Client: The target is the CRISPR system Cms protein Csm2, from Candidatus Kryptonia.

Target sequence: MAEQKYFLRKAETGEWVIKEELVTKEAEKIADELVGNNPRKPDLKSSQLRKFYMEVKALEDRVKAEKFDKIKPLVKMLKVKVNYQKGRGLVPPKFVDFITKCIDNVNDENDFKAFVTHFEAVVGYYYGKAEKFD

Starting minibinder: SEEDLRKLARLFARMMKIIIKGEKATPEEREELERIRKEFHEGFVGNMSPEEDERLRELYREERRRQ

Computed backbone of the complex, before any changes:
């Protein structure tokens, strides 16, 4: 339990670092799922992705100024927000699954920082999805 | 503007290059990443038309190949 982290692994230095796959192959896989079959009309619209990214970064800024224990309930509320967006047809189920899985595994500030980096990687791969035509 | 989008694309591509290094990133790269994150965030989450978003995606893909 305590030694197995969803986002983190222990480096040889003894330092907790983000798992390499979460900024490489797993992030790319998630981005592919969010785009879906047509890069010109992705299942998750970029505007919705940017709005959610804003929410996450706003919380990250607050964590720098406040104790994580006070911010953690707001981080957990991201699950609620993404489910309401799903109910309104604004985001696909795959995005809800992604956010839910991540947030369920954020227990402390280091988990949250790793989640933010993982999410940034997903956004980067999402924006890197080339249309087949120029 | 086109210049603003090109700057944002360069920041984004550089940010990704550092992020994917994980623990292999140098202390200097980690400091650079924090500076880039702040500047990128300010540009990325601002208002963006569909045309600007499409242009950013094109420029970003180009920058990813160069870096």
């Amino acid at each position: 339990m305590a030694e197995q982290k969803y986002f983190l692994r222990k480096a040889e230095t003894g330092e907790w670092v983000i798992k390499e796959e979460l900024v490489t192959k797993e992030a790319e896989k998630i981005a592919d799922e969010l785009v879906g079959n047509n890069p010109r009309k992705p299942d998750l619209k970029s505007s919705q992705l940017r709005k959610f990214y804003m929410e996450v970064k706003a919380l990250e800024d607050r964590v720098k100024a406040e104790k994580f224990d006070k911010i953690k309930p707001l981080v957990k509320m991201l699950k609620v927000k993404v489910n309401y967006q799903k109910g309104r047809g604004l985001v696909p189920p795959k995005f809800v699954d992604f956010i839910t899985k991540c947030i369920d595994n954020v227990n402390d500030e280091n988990d949250f920082k790793a989640f933010v980096t993982h999410f940034e990687a997903v956004v980067g791969y999402y924006y890197g999805k080339a249309e087949k035509f120029d | 503007s086109e210049e603003d989008l090109r700057k944002l694309a360069r920041l984004f591509a550089r940010m990704m290059k550092i992020i994917i290094k994980g623990e292999k990133a140098t202390p200097e790269e980690r400091e650079e990443l924090e500076r880039i994150r702040k500047e990128f965030h300010e540009g990325f989450v601002g208002n963006m038309s569909p045309e600007e978003d499409e242009r950013l995606r094109e420029l970003y893909r180009e920058e990813r190949r160069r870096q």

Consultant: Every structure and outcome here is a computational prediction, with no laboratory measurement behind it.

Client: What does F44M do to the starting binder?

Consultant: Predicted affinity falls. The binder's Phe44, in helix 2, lies against target Arg50, Tyr53, Val123 and Tyr127. Methionine keeps Arg50 and reaches Met54 but gives up the rest, suggesting that a flexible chain cannot cover the ring's patch.

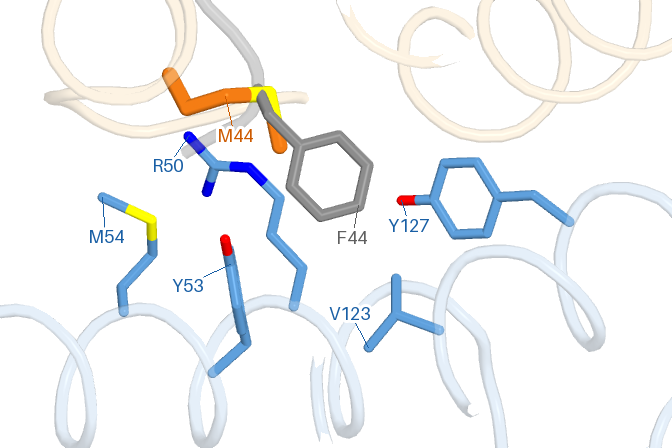
F44M, with the old side chain gray, the new one orange, and target Arg50, Tyr53, Met54, Val123 and Tyr127 blue. Dashes in these pictures mark polar contacts in a single prediction; the text goes by what most predictions agree on, which may be fewer bonds.

Client: And L56I+R57Q+R64T, in helix 3?

Consultant: It underperforms badly in silico. Binder Leu56 and Arg57 originally rest on target Tyr127, while binder Arg64 grazes target Gly124. The variant cannot be placed reliably, so its contacts offer no explanation.

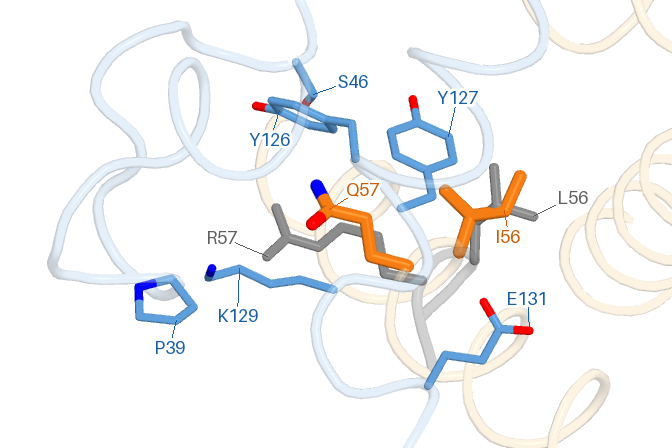
R57Q and L56I, with target residues including Ser46, Tyr127 and Glu131.

Client: What about M16W+D53K+L56R?

Consultant: It is predicted to bind far worse, with no dependable binding geometry. In the template, the best design so far, Met16 fits against target Ala121, Gly124 and Tyr125, and binder Asp53 pairs with target Arg50. Tryptophan may crowd the former site, and the added positive charges may repel Arg50.

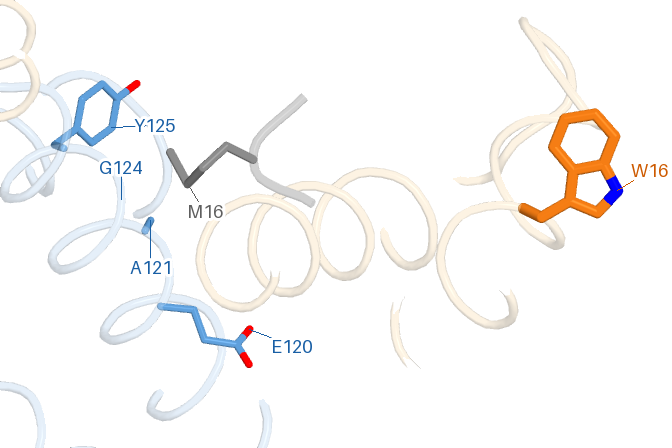
M16W laid onto the earlier pose, beside target Glu120, Ala121, Gly124 and Tyr125.

Client: How does L56Y fare?

Consultant: The mutation is computed to be unfavorable. Tyrosine sits against target Tyr127 as leucine does, but binder Asp53 loses its hydrogen bond to that residue, which may outweigh the contacts gained elsewhere.

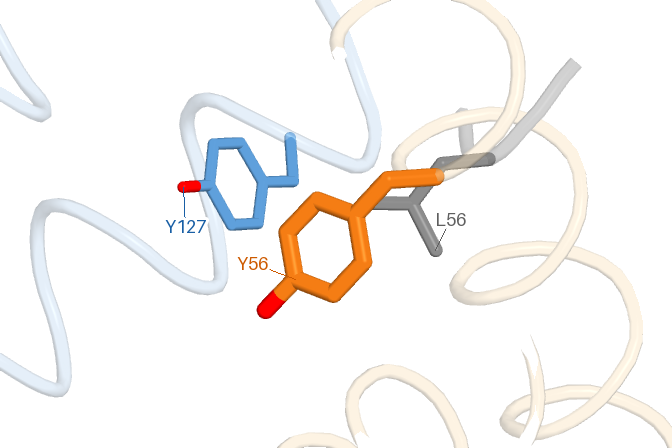
L56Y beside target Tyr127.

Client: What happens with I20Q+D53E+E54R?

Consultant: The modelled interface deteriorates. Binder Gln20 adds hydrogen bonds to target Tyr125 and the Val23 backbone. However, binder Glu53, while still paired with target Arg50, loses aspartate's bonds to target Ser46 and Tyr127 and approaches the like-charged Asp134. That is a plausible cost, though the mutations are not separated.

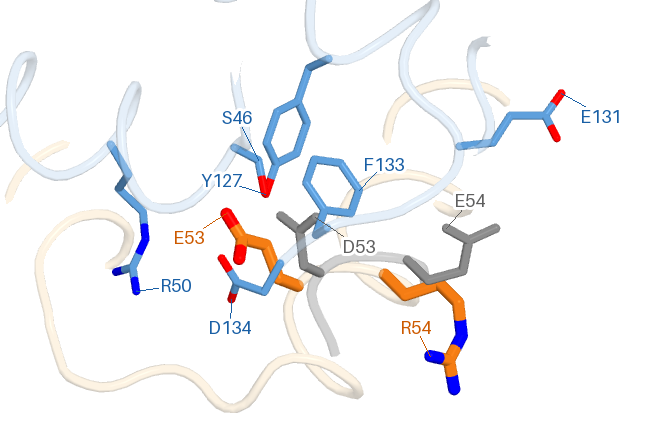
D53E and E54R, with target Ser46, Arg50, Tyr127, Glu131, Phe133 and Asp134.

Client: And M16L+K24R+H41V?

Consultant: This variant outperforms the start in silico and becomes the template. In binder helix 1, Leu16 keeps target Ala121 and Gly124 but leaves Tyr125. The binder's loop residue Arg24 now brushes target Glu20, and its Val41 meets target Lys57 as histidine did. Compact hydrophobic side chains may suit these sites, but the contacts single out no cause.

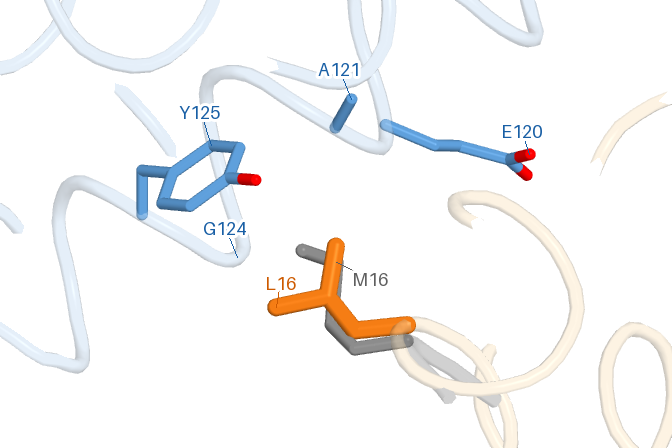
M16L beside target Glu120, Ala121, Gly124 and Tyr125.

Client: What does V41P+M48L+D53E do?

Consultant: Predicted affinity falls sharply. Binder Pro41 and Leu48 only skim target Lys57 and Arg50, where their predecessors nestle, and binder Phe44 loses target Tyr53. Binder Glu53 keeps the salt bridge but drops the bond to target Ser46. Proline may also distort helix 2.

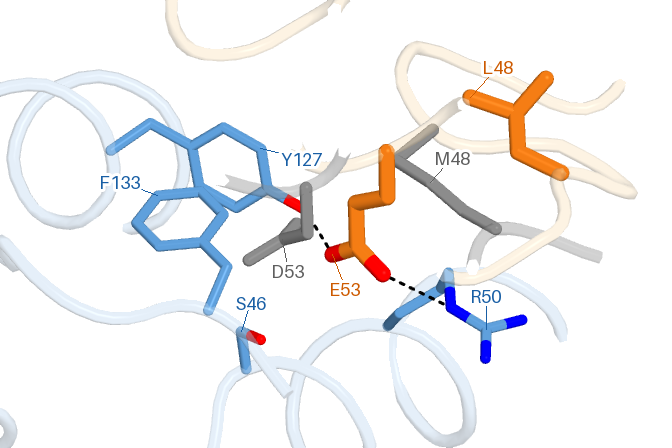
D53E and M48L, with target Ser46, Arg50, Tyr127 and Phe133.

Client: How about V45G?

Consultant: It is predicted to bind better, so Gly45 joins the template. Removing this helix 2 side chain nearly ends its contact with target Met54, but binder Val41 now settles against that methionine. The extra room may let the helix sit more comfortably.

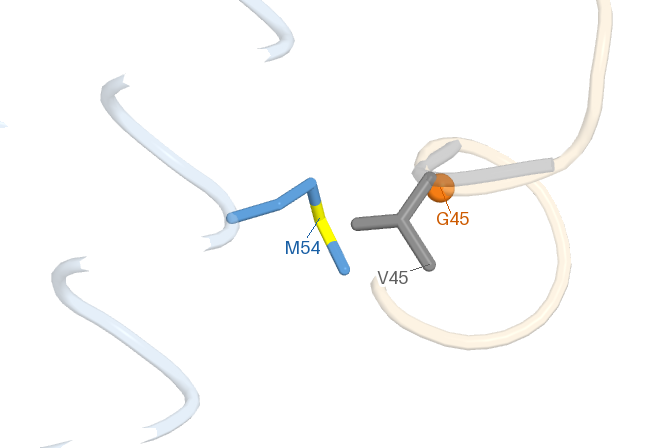
V45G beside target Met54.

Client: What does F44M do on this template?

Consultant: It is computed to be strongly unfavorable. Methionine retains only target Arg50 from the ring's patch, and binder Asp53 no longer leans on target Tyr127. Again the aromatic ring appears hard to replace.

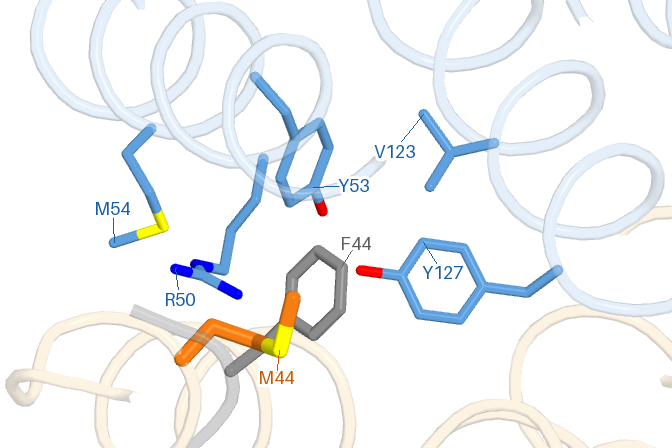
F44M among target Arg50, Tyr53, Met54, Val123 and Tyr127.

Client: And R57F?

Consultant: The modelled interface deteriorates markedly. Phenylalanine keeps arginine's contact with target Tyr127 and adds Phe133, while binder Arg61 loses target Gly128. These small changes do not explain so large a drop.

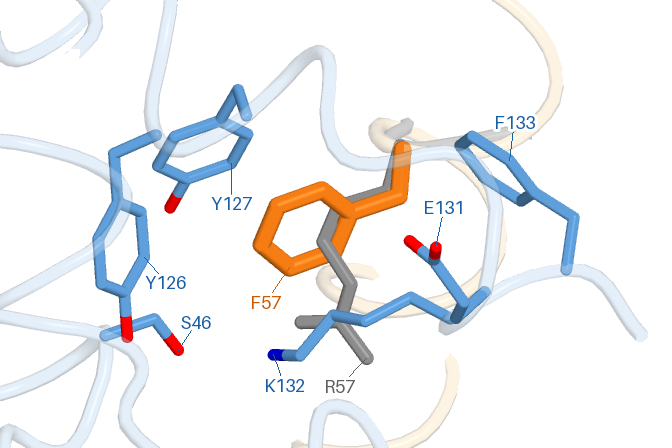
R57F, with target residues including Ser46, Tyr127 and Phe133.

Client: What about D4E+F44M+R57F?

Consultant: It underperforms the template by a wide margin in silico. Binder position 4 stays off the interface, and each of the other mutations is already unfavorable alone. Binder Met44 and Asp53 both lose target Tyr127, which the new ring at position 57 apparently cannot offset.

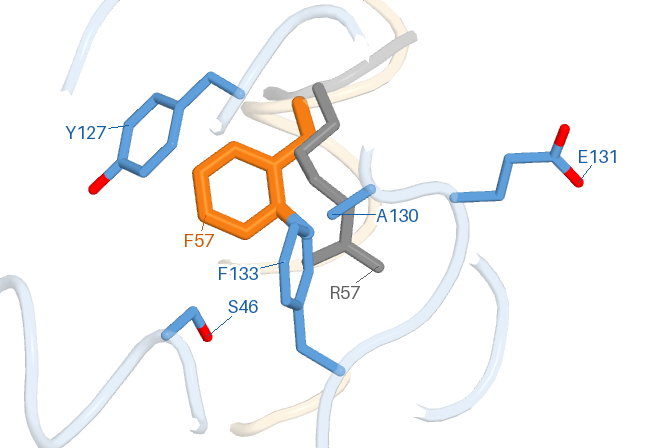
R57F, with target Ser46, Tyr127, Ala130, Glu131 and Phe133.

Client: How does D53K fare alone?

Consultant: Predicted binding is far worse, and the binder shifts position. Its Asp53, in helix 3, forms a salt bridge with target Arg50 and hydrogen bonds with Ser46 and Tyr127. Lysine trades all this for contact with target Phe133, probably because a positive charge is unwelcome beside Arg50.

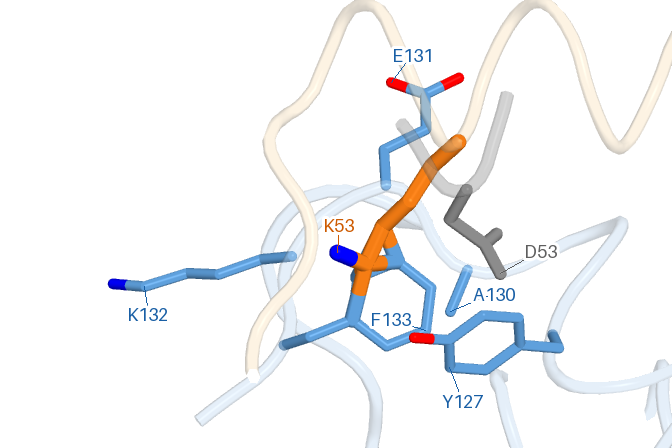
D53K with the old binder laid onto the new pose, near target Tyr127, Glu131 and Phe133.

Client: And I20V+E54Q+R64E?

Consultant: Predicted affinity drops steeply. Binder Val20 gains firmer contact with target Thr24, and binder Gln54 removes a like charge near target Glu131. Meanwhile, binder position 64 loses its faint contacts, and binder Arg37 its packing against target Glu120. The size of the loss is not evident from these contacts.

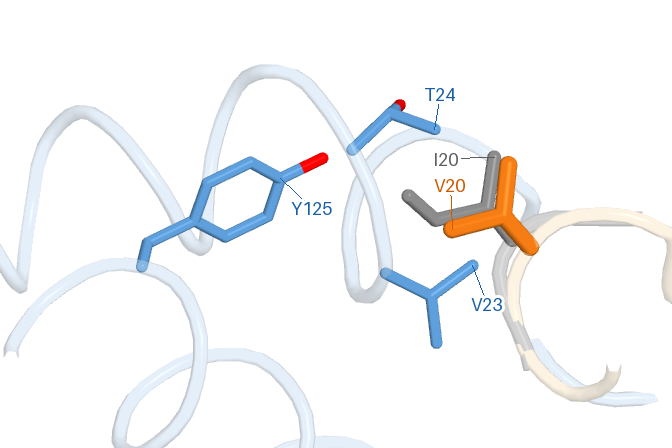
I20V beside target Val23, Thr24 and Tyr125.

Client: What happens with F44V?

Consultant: The variant is predicted to bind much worse. Valine touches target Arg50 and Met54 but misses Tyr53, Val123 and Tyr127. As with methionine, hydrophobicity seems insufficient without the breadth of a ring.

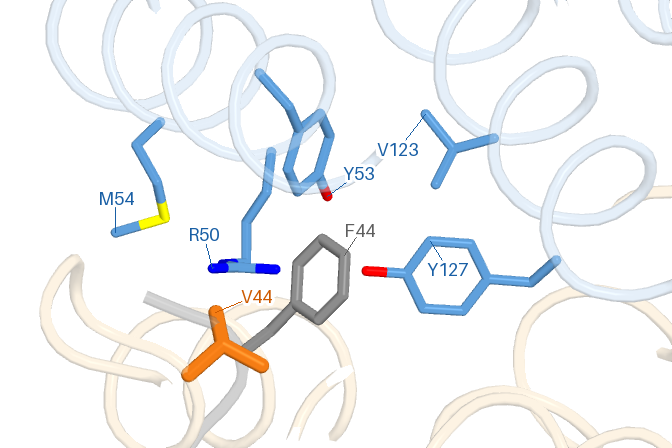
F44V among target Arg50, Tyr53, Met54, Val123 and Tyr127.

Client: What does P50E do?

Consultant: Predicted affinity is essentially unchanged, and the template keeps proline. This position, early in binder helix 3, goes from no stable contact to grazing target Ser47. Binder Arg57 gains a hydrogen bond to target Ser46, without evident benefit.

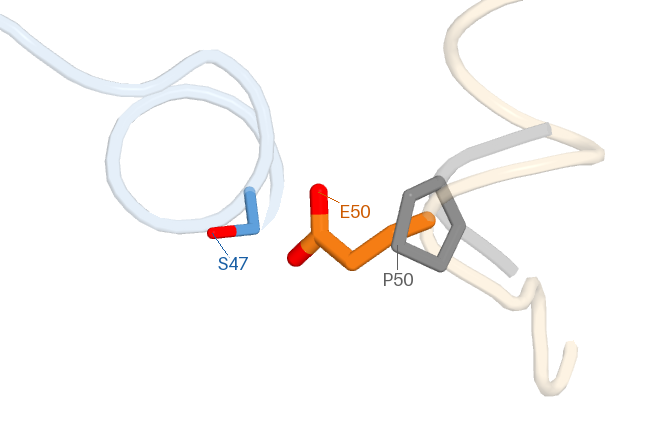
P50E beside target Ser47.

Client: And R61F?

Consultant: That is computed to be highly unfavorable. Arg61, in binder helix 3, lies along target Gly128 and Ala130, where a helix gives way to a loop. Phenylalanine hardly reaches either, perhaps because a rigid ring cannot follow that surface.

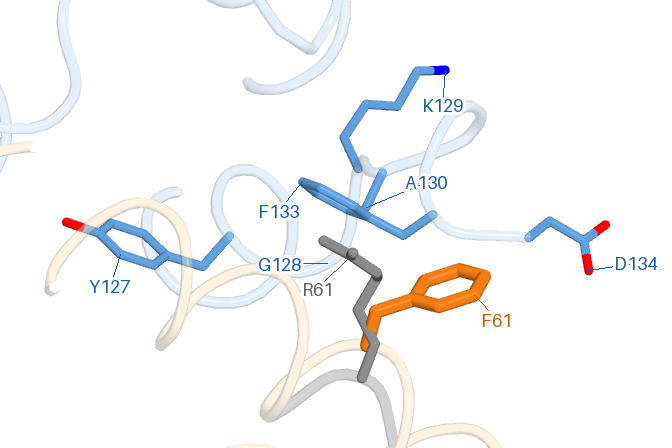
R61F, with target residues including Gly128, Lys129 and Ala130.

Client: How about F12L+M15V+I19T, in helix 1?

Consultant: It underperforms in silico. Binder Val15 gains contact with target Glu120, and binder Thr19 hydrogen-bonds to it where isoleucine simply packed. But binder Leu12 loses target Val123, and binder Arg37 loses its bond to target Thr117. Those losses may dominate, though no single mutation can be blamed.

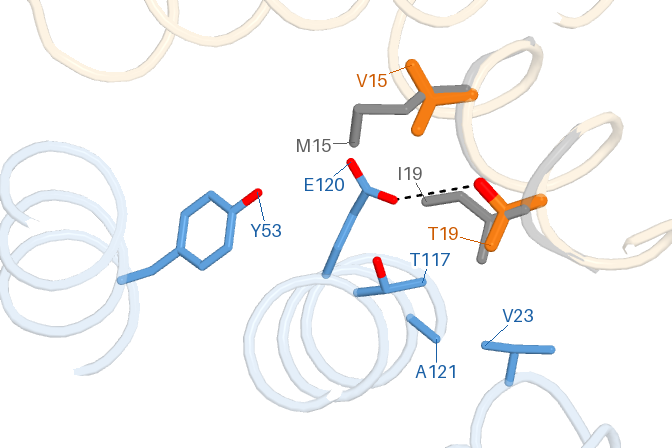
I19T and M15V, with target Val23, Tyr53, Thr117, Glu120 and Ala121.

Client: What about F12W?

Consultant: The modelled interface deteriorates severely. Tryptophan keeps phenylalanine's contacts with target Val123, Gly124 and Tyr127, yet binder Phe44 loses Val123 and binder Arg37 stops packing against target Glu120. The larger ring may push its neighbors out of place.

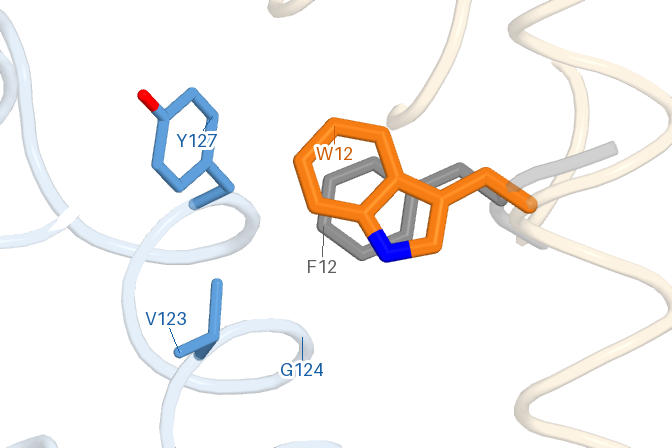
F12W beside target Val123, Gly124 and Tyr127.

Client: And G45D+M48W+R65K?

Consultant: Predicted affinity falls. Binder Asp45 presses on target Met54, binder Trp48 keeps methionine's contact with target Arg50, and binder Lys65 brushes target Glu131. Placing a charge against hydrophobic Met54 may be costly, but that effect is not isolated.

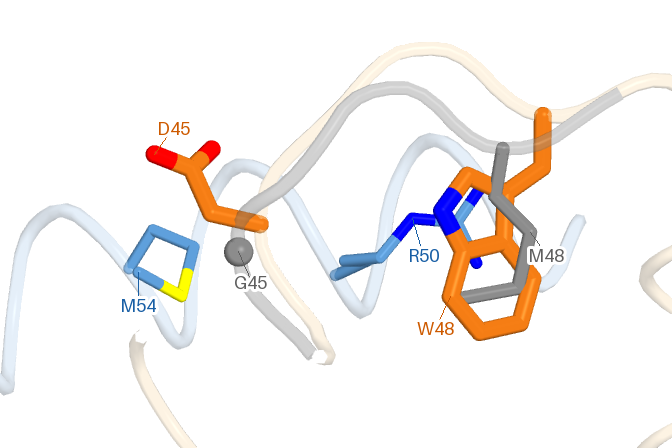
M48W and G45D beside target Arg50 and Met54.

Client: Which design is best overall?

Consultant: The one carrying M16L+K24R+H41V+V45G, which is predicted to bind far better than the start and has a confidently modelled interface.

Final sequence: SEEDLRKLARLFARMLKIIIKGERATPEEREELERIRKEFVEGFGGNMSPEEDERLRELYREERRRQ

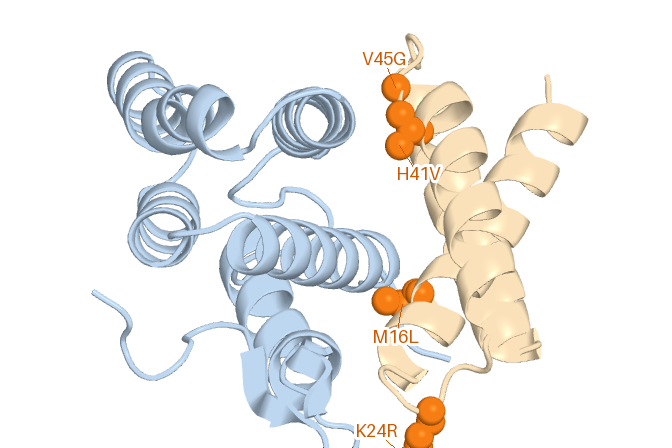
The final complex, with the target pale blue, the binder pale orange and side chains that differ from the start as orange spheres.

Client: What does this target want from a binder?

Consultant: The predictions favor hydrophobic cover for the target helix bearing Val123, Gly124 and Tyr127. The binder supplies it through phenylalanines at 12 and 44, supported by Leu16 and Tyr60. Its Val41 and Gly45 make a compact fit against target Met54.

Around that core, the predictions favor binder Asp53, a short acid that engages target Ser46, Arg50 and Tyr127, and arginine over phenylalanine at binder positions 57 and 61. Salt bridges from binder Glu23 to target Arg9 and binder Arg37 to target Glu120 persist, though no mutation tests them directly. The changes predicted to be worth avoiding in the binder include losing the ring at 44, enlarging the ring at 12, reversing the charge at 53, and adding aromatics at 56, 57 or 61.